Biochemist: The target is a DUF1579 domain-containing protein from Alphaproteobacteria, possibly just one domain of it, and the binder is a 65-residue minibinder.

Target sequence: MKSTITLAATMLALLPTLATNAQDNAPPKTVCQTDPGFRQFDFWLGDWKVTDNATGKYVGNNKITAIEGECVVLEEWTGLEGSTGKSVNYYNPVNGKWRQLWLSAGAYAIDYEGGIKDGKMVLEGTIWYYAAKKEFPFRGTWTPNEDGSVRQYFEQFDPSDNSWKAWADGTYVKS

Starting binder: MAPFFFFLRGPGERLRVIENAWRIADNPEQFMAEMEQFALSIKDPKAREKFMKMFREELERQREQ

Backbone model:
């Protein structure tokens, strides 16, 4: 009888002590906030104006936010002509890779993975065109510049001549 | 199929989507299908119709010479 009461009192002391020791108003950080692998794409966060490097012309806006306790980097693209698309981007600590899935009502998708190589985010995978029912190898490189701008360079493999062709080449500048 | 040039706001202002659709298409019907699918991502119906009208008019000009 007396030993059971002592154990119950110890459990009650532990429970209130744990709640009391959470002393700041912020919730505990998630693994996505504490593991630095999850923060490797943070240079892309922001509200951006995007310029096509081939023409020097403004082509759209991109809003990039960290959501779901900073486990997901969400892209929301709006082209100057009114076109749109979204991507979700995440780090997988089990395999050490980043992945992006891009989807658009313009009826194509890109799914690619990789990670940081020489200070750049490099993703490789596949683009799918829904109307043409075709797929091609695809790769993207995001380069953070010292001035805070970001270069986004996309390439698509052309099997007709076994070469990689520029698909998009843009510079992001904070809005 | 010869490269297709499309000018929206003056010389040298071509949309990457048009060049990319041209690169992947095997025939004019496939090219048109890709452009129509891209237009569906333009949420504002007036902007979408303006895009398709300009695109159809350019195709008609190229057919005539």
């Amino acid at each position: 009888m007396k030993s059971t009461i002592t154990l119950a009192a110890t459990m009650l002391a532990l429970l209130p002590t744990l709640a009391t020791n959470a002393q700041d108003n912020a919730p505990p950080k998630t693994v996505c906030q504490t593991d630095p692998g999850f923060r490797q794409f943070d240079f892309w966060l922001g509200d951006w104006k995007v310029t096509d490097n081939a023409t020097g012309k403004y082509v759209g806006n991109n809003k990039i936010t960290a959501i779901e306790g900073e486990c997901v980097v969400l892209e929301e693209w709006t082209g100057l002509e009114g076109s749109t698309g979204k991507s979700v981007n995440y780090y997988n600590p089990v395999n050490g890779k980043w992945r992006q899935l891009w989807l658009s009502a313009g009826a194509y998708a890109i799914d690619y993975e990789g990670g940081i190589k020489d200070g750049k985010m490099v993703l490789e995978g596949t683009i799918w065109y829904y109307a043409a029912k075709k797929e091609f190898p695809f790769r993207g490189t995001w380069t953070p510049n010292e001035d805070g701008s970001v270069r986004q360079y996309f390439e698509q493999f052309d099997p007709s001549d076994n070469s990689w062709k520029a698909w998009a080449d843009g510079t992001y500048v904070k809005s | 199929m010869a490269p297709f040039f499309f000018f929206l706001r003056g010389p040298g202002e071509r949309l990457r989507v048009i060049e990319n659709a041209w690169r992947i298409a095997d025939n004019p019907e496939q090219f048109m299908a890709e452009m129509e699918q891209f237009a569906l991502s333009i949420k504002d119906p007036k902007a979408r119709e303006k895009f398709m009208k300009m695109f159809r008019e350019e195709l008609e000009r190229q057919r005539e010479q």

What is the site like?

Structural biologist: It spans strands and loops, mixing aromatic side chains with small polar and charged ones. The structures and outcomes I describe are computed, so they are plausible predictions that no measurement has verified.

Biochemist: Would you expect p.Arg23Lys, p.Ala33Leu, p.Leu40Arg and p.Ser41Asn together to loosen the binder's hold?

Structural biologist: Yes, the predicted hold loosens, so the starting design remains the current lead. There, binder Arg23 hydrogen-bonds to the backbone of target Ala166, and binder Ser41 to target Thr84, while binder Ala33 and Leu40 only graze the surface. The variant cannot be placed reliably, leaving the cause open.

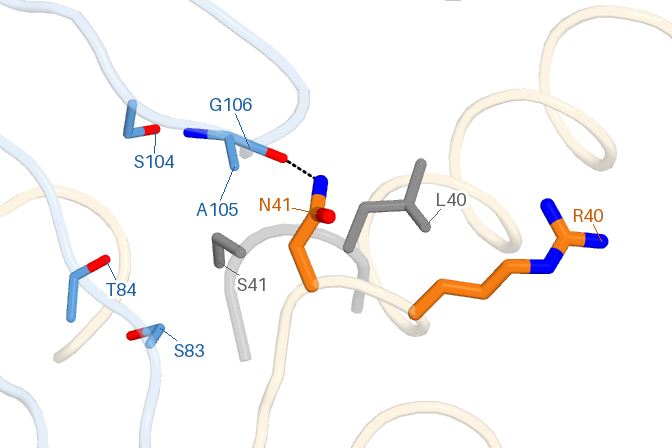
Edits p.Ser41Asn and p.Leu40Arg near target Ser83, Thr84 and Ala105, with old side chains gray, new ones orange and target residues blue. In every panel, a dashed line is a polar contact in that particular model; some don't hold up in repeat predictions, and the text doesn't count them.

Biochemist: Say we engineer in p.Pro3Gly, p.Arg9Val and p.Glu34Met. Gain, loss, or no real change?

Structural biologist: A large predicted gain, and all three carry forward. In the binder's second helix, Met34 lies against target Tyr129 and Ala132 like the glutamate, minus its hydrogen bond. The binder shifts, and its Gln37 bonds to the backbone of target Ala131. Binder Gly3 and Val9 make no lasting contact, so a nonpolar residue suiting that nonpolar patch is a plausible explanation, though no edit is isolated.

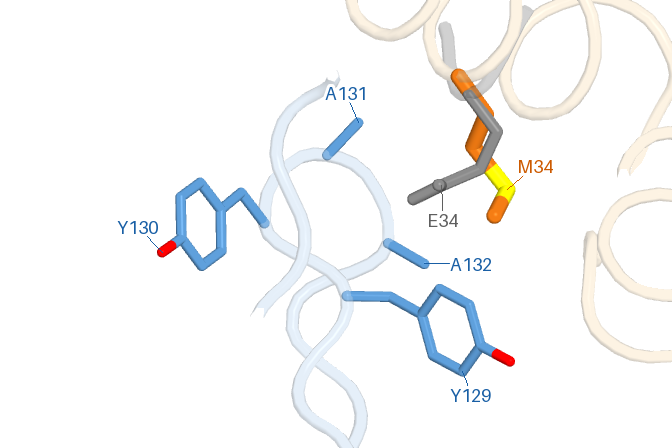
Edit p.Glu34Met beside target Tyr129, Ala131 and Ala132.

Biochemist: Is p.Pro11Ile with p.Ser41Ala harmful or helpful?

Structural biologist: Harmful, the predictions suggest. Binder position 11 hardly meets the target either way. Binder Ala41 still touches target Ala105, but the pose moves and the serine's hydrogen bonds to target Thr84 disappear, which may explain the loss.

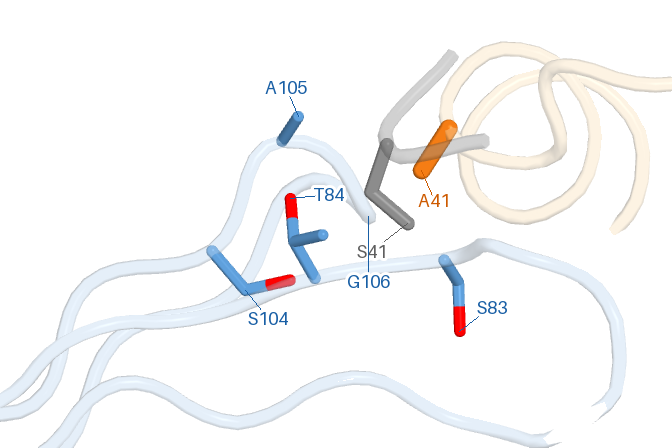
Edit p.Ser41Ala beside target Ser83, Thr84 and Ala105.

Biochemist: How would p.Gly12Tyr, p.Glu13Val, p.Asn20Val and p.Gln37Ile change the interaction?

Structural biologist: They are predicted to weaken it greatly, with no dependable pose. In the current lead, Asn20 and Gln37 hydrogen-bond to the target backbone at Trp167 and Ala131. Valine and isoleucine side chains cannot do that, which may contribute.

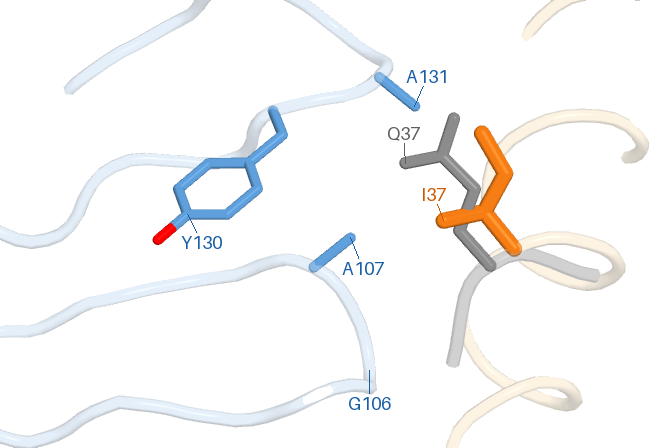
Edit p.Gln37Ile near target Ala107 and Ala131.

Biochemist: Would ordering p.Gly12Pro, p.Glu13Arg, p.Asn20Thr and p.Ile42Leu give me a better binder?

Structural biologist: No, an equivalent one by prediction, so the current lead stays. Binder Thr20 lacks the bond to target Trp167, while binder Leu42 keeps target Gly82 and Ser83 and adds Glu81. Binder positions 12 and 13 make no stable contact. Gains may offset losses, or that bond may be dispensable.

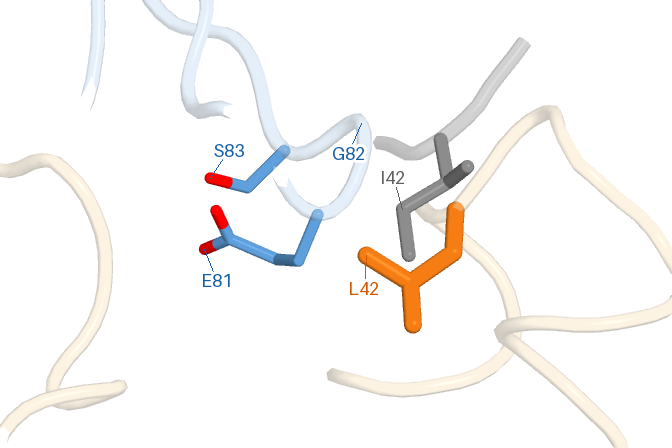
Edit p.Ile42Leu beside target Glu81, Gly82 and Ser83.

Biochemist: Is p.Arg16Leu with p.Ile24Met likely to hurt the interaction?

Structural biologist: Yes, it is predicted to hurt badly. In the current lead's first helix, Arg16 forms a salt bridge with target Asp52, and binder Ile24 rests on target Tyr129 and Phe136. Losing the charge or the compact branched shape could matter, but the variant's placement is too uncertain to tell.

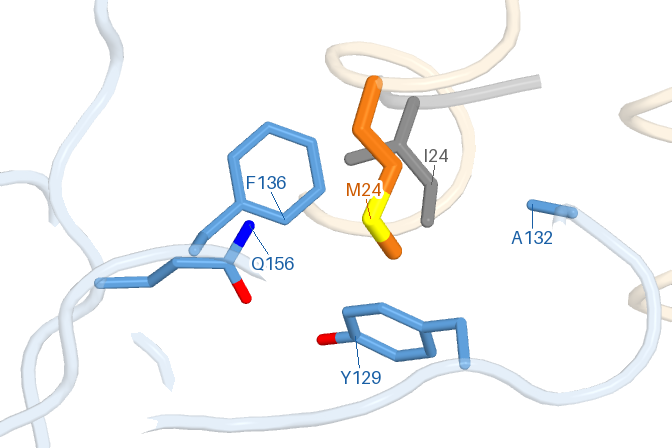
Edit p.Ile24Met near target Tyr129 and Phe136.

Biochemist: Would you expect p.Phe6Pro to loosen the hold?

Structural biologist: No, it tightens the modelled hold, and this becomes the current lead. Neither residue at this binder loop position touches the target consistently, so direct contacts don't explain it. Proline may restrict the loop usefully; elsewhere, binder Leu15 now meets target Glu81.

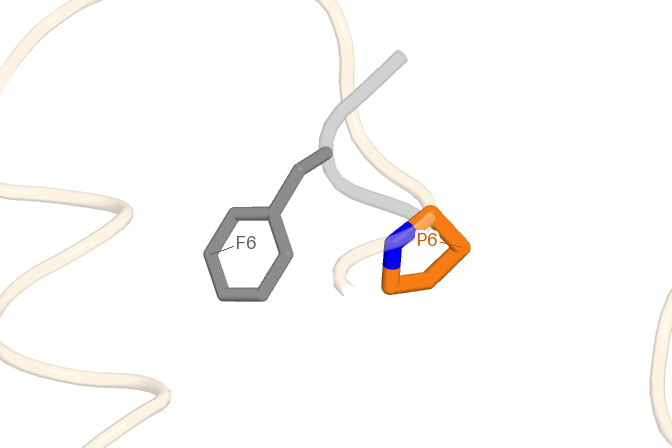
Edit p.Phe6Pro, with no target residue close enough to draw.

Biochemist: Say we introduce p.Phe55Ala. Gain, loss, or no real change?

Structural biologist: No real change is predicted, and it isn't kept. This position in the binder's third helix stays off the interface. The pose shifts, bringing binder Met34 onto target Ala131 and breaking binder Arg16's salt bridge to target Asp52, which suggests that bridge is not essential.

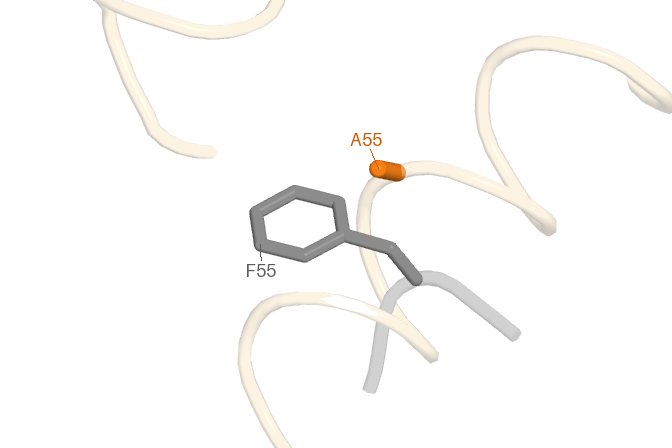
Edit p.Phe55Ala, with no target residue near enough to show.

Biochemist: Are p.Phe4Leu, p.Phe5Ser, p.Gly12Glu and p.Ser41Asn harmful or helpful?

Structural biologist: Helpful, by prediction, and all four join the current lead. The binder shifts and its N-terminal loop engages: its Leu4 meets target Tyr129, its Ser5 bonds to the backbone of target Trp167, and its Pro6 settles on target Trp77 and Trp167. Binder Glu12 pairs with target Lys57.

Binder Asn41, whose amide offers more hydrogen-bonding options than serine's hydroxyl, bonds to target Thr84 and Ser104, and through its backbone to target Ser83. Credit is shared, particularly since the same edit appears in an earlier losing combination.

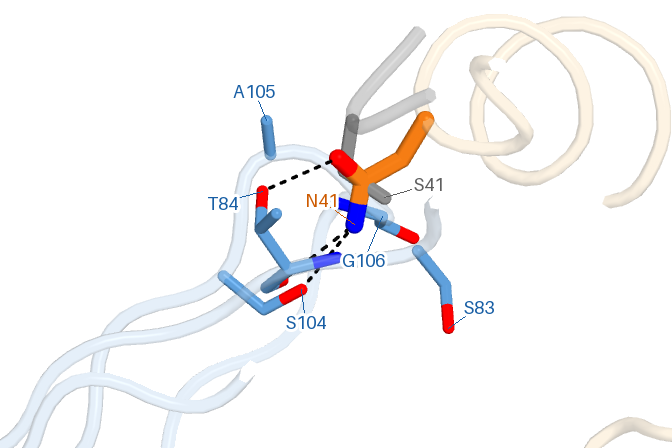
Edit p.Ser41Asn among target Ser83, Thr84 and Ser104.

Biochemist: How would p.Ala2Tyr with p.Phe38Tyr change the interaction?

Structural biologist: It is expected to strengthen it, and both carry forward. Binder Tyr2 keeps the backbone pairing with target Ala166 and the contact with target Gln156, while the larger residue also reaches target Lys165. Binder Met1 gains target Ala168 and Asp169. Binder Tyr38 eases away from target Gly106, so the N-terminus seems the likelier source, though the edits aren't separated.

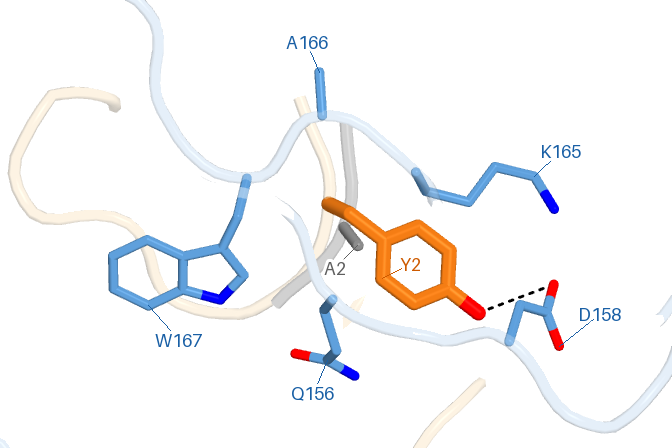
Edit p.Ala2Tyr beside target Gln156, Lys165 and Ala166.

Biochemist: Would ordering p.Tyr2Phe with p.Lys43Asn give me a better binder than I have now?

Structural biologist: No, a worse one, as modelled. Binder Phe2 retains the tyrosine's contacts. In the loop after the binder's second helix, Asn43 adds contact with target Glu81 but lacks the lysine's hydrogen bond to target Thr84. Binder Met1 also leaves target Asp169. Either loss could contribute.

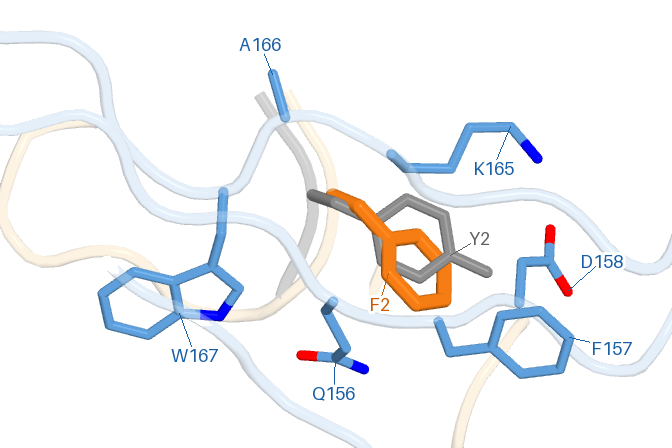
Edit p.Tyr2Phe near target Gln156, Lys165 and Ala166.

Biochemist: Is p.Gln30Glu with p.Asn41Ser likely to hurt?

Structural biologist: Yes, severely, according to the prediction. Binder Glu30 trades a hydrogen bond to target Ala132 for a salt bridge with target Lys134. Binder Ser41 loses the asparagine's bonds to target Ser83, Thr84 and Ser104, and the binder shifts, releasing its Met1. The new charge pair and new hydrogen bonds elsewhere apparently cannot compensate.

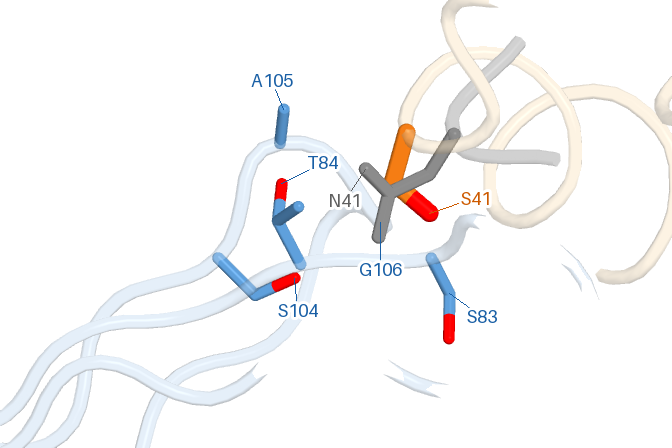
Edit p.Asn41Ser beside target Ser83, Thr84 and Ser104.

Biochemist: Would you expect p.Ile24Leu, p.Asn41Gln and p.Lys43Ile to loosen the hold?

Structural biologist: Yes, the computed hold loosens sharply. Binder Leu24 preserves most of the isoleucine's contacts. Binder Gln41 keeps an amide but bonds to the backbone of target Gly106 instead, perhaps because it is too long for the original arrangement. Binder Ile43 has no polar side chain for target Thr84, and binder Asp44 lets go of target Glu81.

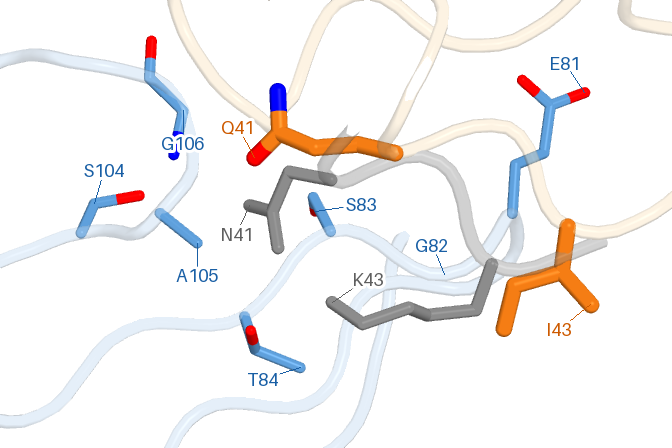
Edits p.Asn41Gln and p.Lys43Ile near target Glu81, Thr84 and Gly106.

Biochemist: Say we engineer in p.Met1Leu, p.Val9Ile, p.Gln37His and p.Asn41Ile. Gain, loss, or no real change?

Structural biologist: A large predicted loss. Nonpolar binder Ile41 makes none of the asparagine's hydrogen bonds. Binder Leu1 moves to target Trp102 and Phe154, and binder Tyr2 abandons its pairing with target Ala166. Binder Ile9 loses target Leu80, while binder His37 adds target Tyr130 and Ala131. With several regions rearranged, I can't blame one edit.

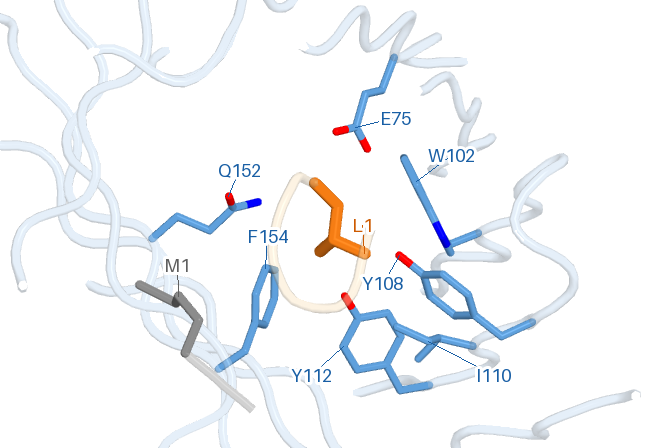
Edit p.Met1Leu near target Glu75, Trp102 and Phe154, with the old binder laid onto the new pose.

Biochemist: Are p.Tyr2Leu, p.Val9Thr and p.Asn41Ser harmful or helpful?

Structural biologist: Very harmful, the predictions suggest. Binder Leu2 touches target Trp167 in place of the tyrosine's partners. Binder Thr9, valine-shaped but polar, only brushes the hydrophobic target residues Val59 and Leu80. Binder Ser41 retains just target Ala105. Poorer packing and missing hydrogen bonds probably add up.

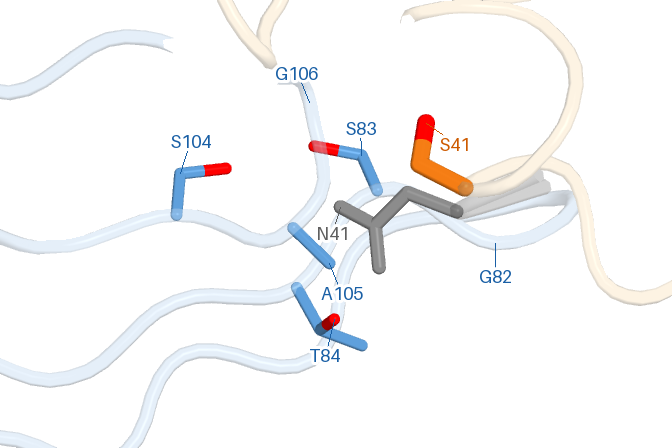
Edit p.Asn41Ser near target Ser83, Thr84 and Ala105.

Biochemist: How would p.Ile24Trp alone change the interaction?

Structural biologist: It would greatly weaken predicted binding. Binder Trp24 keeps target Phe136 and reaches target Gln156 and Asp158, but no longer rests on target Tyr129. The binder's Met1, Tyr2 and Pro6 lose target Trp167, Gln156 and Trp77, respectively. I infer that the bulky ring disturbs the seating of the N-terminal loop, outweighing its new contacts.

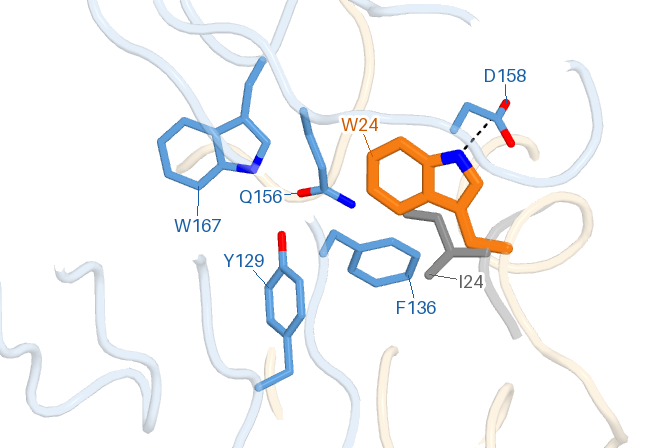
Edit p.Ile24Trp near target Tyr129, Phe136 and Asp158, with the old binder laid onto the new pose.

Biochemist: Would ordering p.Met1Val with p.Pro6Ile give me a better binder?

Structural biologist: No, a much worse one is predicted. Binder Ile6 touches target Val59, whereas the proline ring sits against target Trp77 and Trp167. Binder Val1 moves toward target Trp102 and Phe154, and binder Tyr2 loses its backbone pairing. This resembles the variant containing p.Met1Leu, suggesting that this alternative loop placement is less favorable.

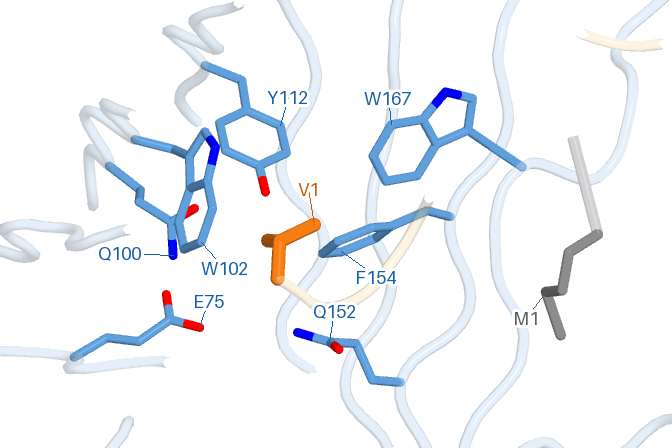
Edit p.Met1Val near target Trp102, Phe154 and Trp167, with the old binder laid onto the new pose.

Biochemist: Is p.Arg23Lys with p.Asn41Ser likely to hurt the interaction?

Structural biologist: Yes, it is expected to hurt. Binder position 23 has no lasting contact with either residue in place. Binder Ser41 keeps the backbone pairing with target Ser83 but loses the bonds to target Thr84 and Ser104. That points toward the shortened side chain at 41, although an indirect effect of the lysine remains possible.

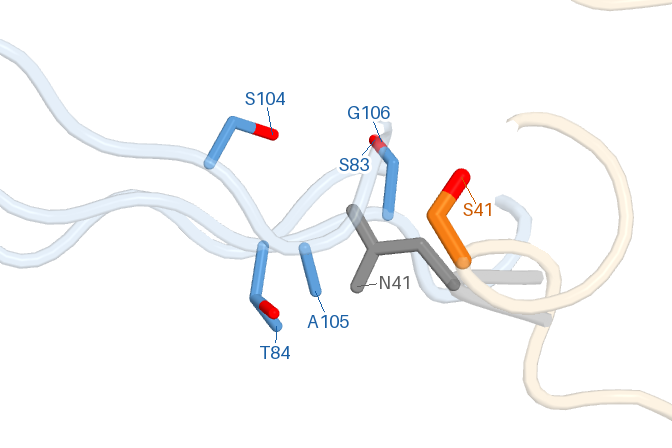
Edit p.Asn41Ser among target Ser83, Thr84 and Ser104.

Biochemist: Would you expect p.Tyr2Met, p.Pro6Phe, p.Asp26Tyr and p.Met34Tyr to loosen the hold?

Structural biologist: Yes, the predicted hold is far looser, and no trustworthy arrangement emerges. The edits replace two contact residues in the binder's N-terminal loop, remove the charge that pairs binder Asp26 with target Lys134, and put a ring where binder Met34 meets target Ala131 and Ala132. Any of these could be responsible.

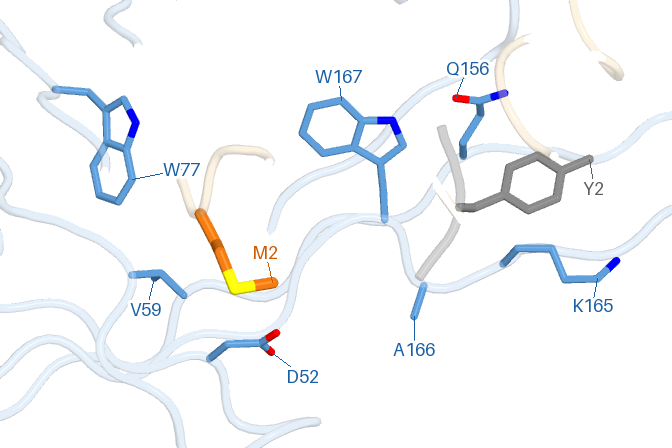
Edit p.Tyr2Met near target Gln156, Lys165 and Ala166, with the variant laid onto the earlier design's pose.

Biochemist: Which design comes out best overall?

Structural biologist: The one carrying p.Ala2Tyr, p.Pro3Gly, p.Phe4Leu, p.Phe5Ser, p.Phe6Pro, p.Arg9Val, p.Gly12Glu, p.Glu34Met, p.Phe38Tyr and p.Ser41Asn. It is predicted to bind far better than the start, with a confidently modelled interface.

Final binder: MYGLSPFLVGPEERLRVIENAWRIADNPEQFMAMMEQYALNIKDPKAREKFMKMFREELERQREQ

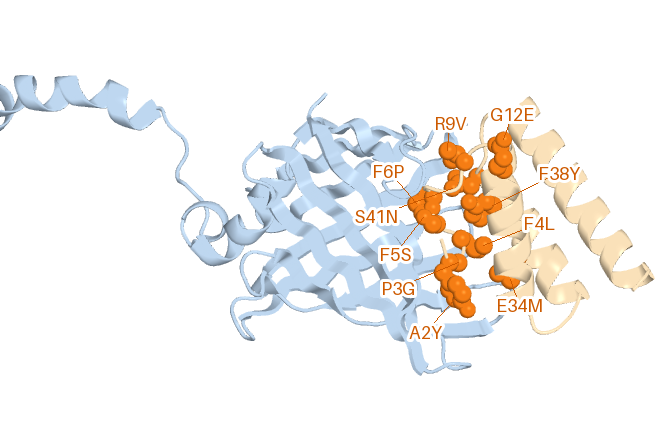
The whole final complex, with the target pale blue, the binder pale orange and side chains that differ from the start as orange spheres.

Biochemist: So what does this target want from a binder?

Structural biologist: The predictions favor an N-terminal binder loop lying across the target's strands around Trp77 and Trp167. That means binder Met1, Tyr2 paired through its backbone with target Ala166, a small polar Ser5, and nonpolar packing from binder Leu4, Pro6, Phe7 and Val9.

They also favor asparagine at binder position 41, hydrogen-bonding to target Ser83, Thr84 and Ser104, with binder Lys43 alongside. Medium-sized hydrophobic side chains suit the remaining patch: binder Ile24 on target Tyr129 and Phe136, and binder Met34 on target Ala131 and Ala132. The binder's Glu13, Arg14 and Asp26 complement the charges of target Lys57, Glu81 and Lys134.

The clearest thing to avoid is tryptophan at binder position 24. The predictions also disfavor replacing binder Asn41 with serine, glutamine or isoleucine, putting branched residues at position 1, and giving up Tyr2 or Pro6, although those lessons rest largely on edits made in combination.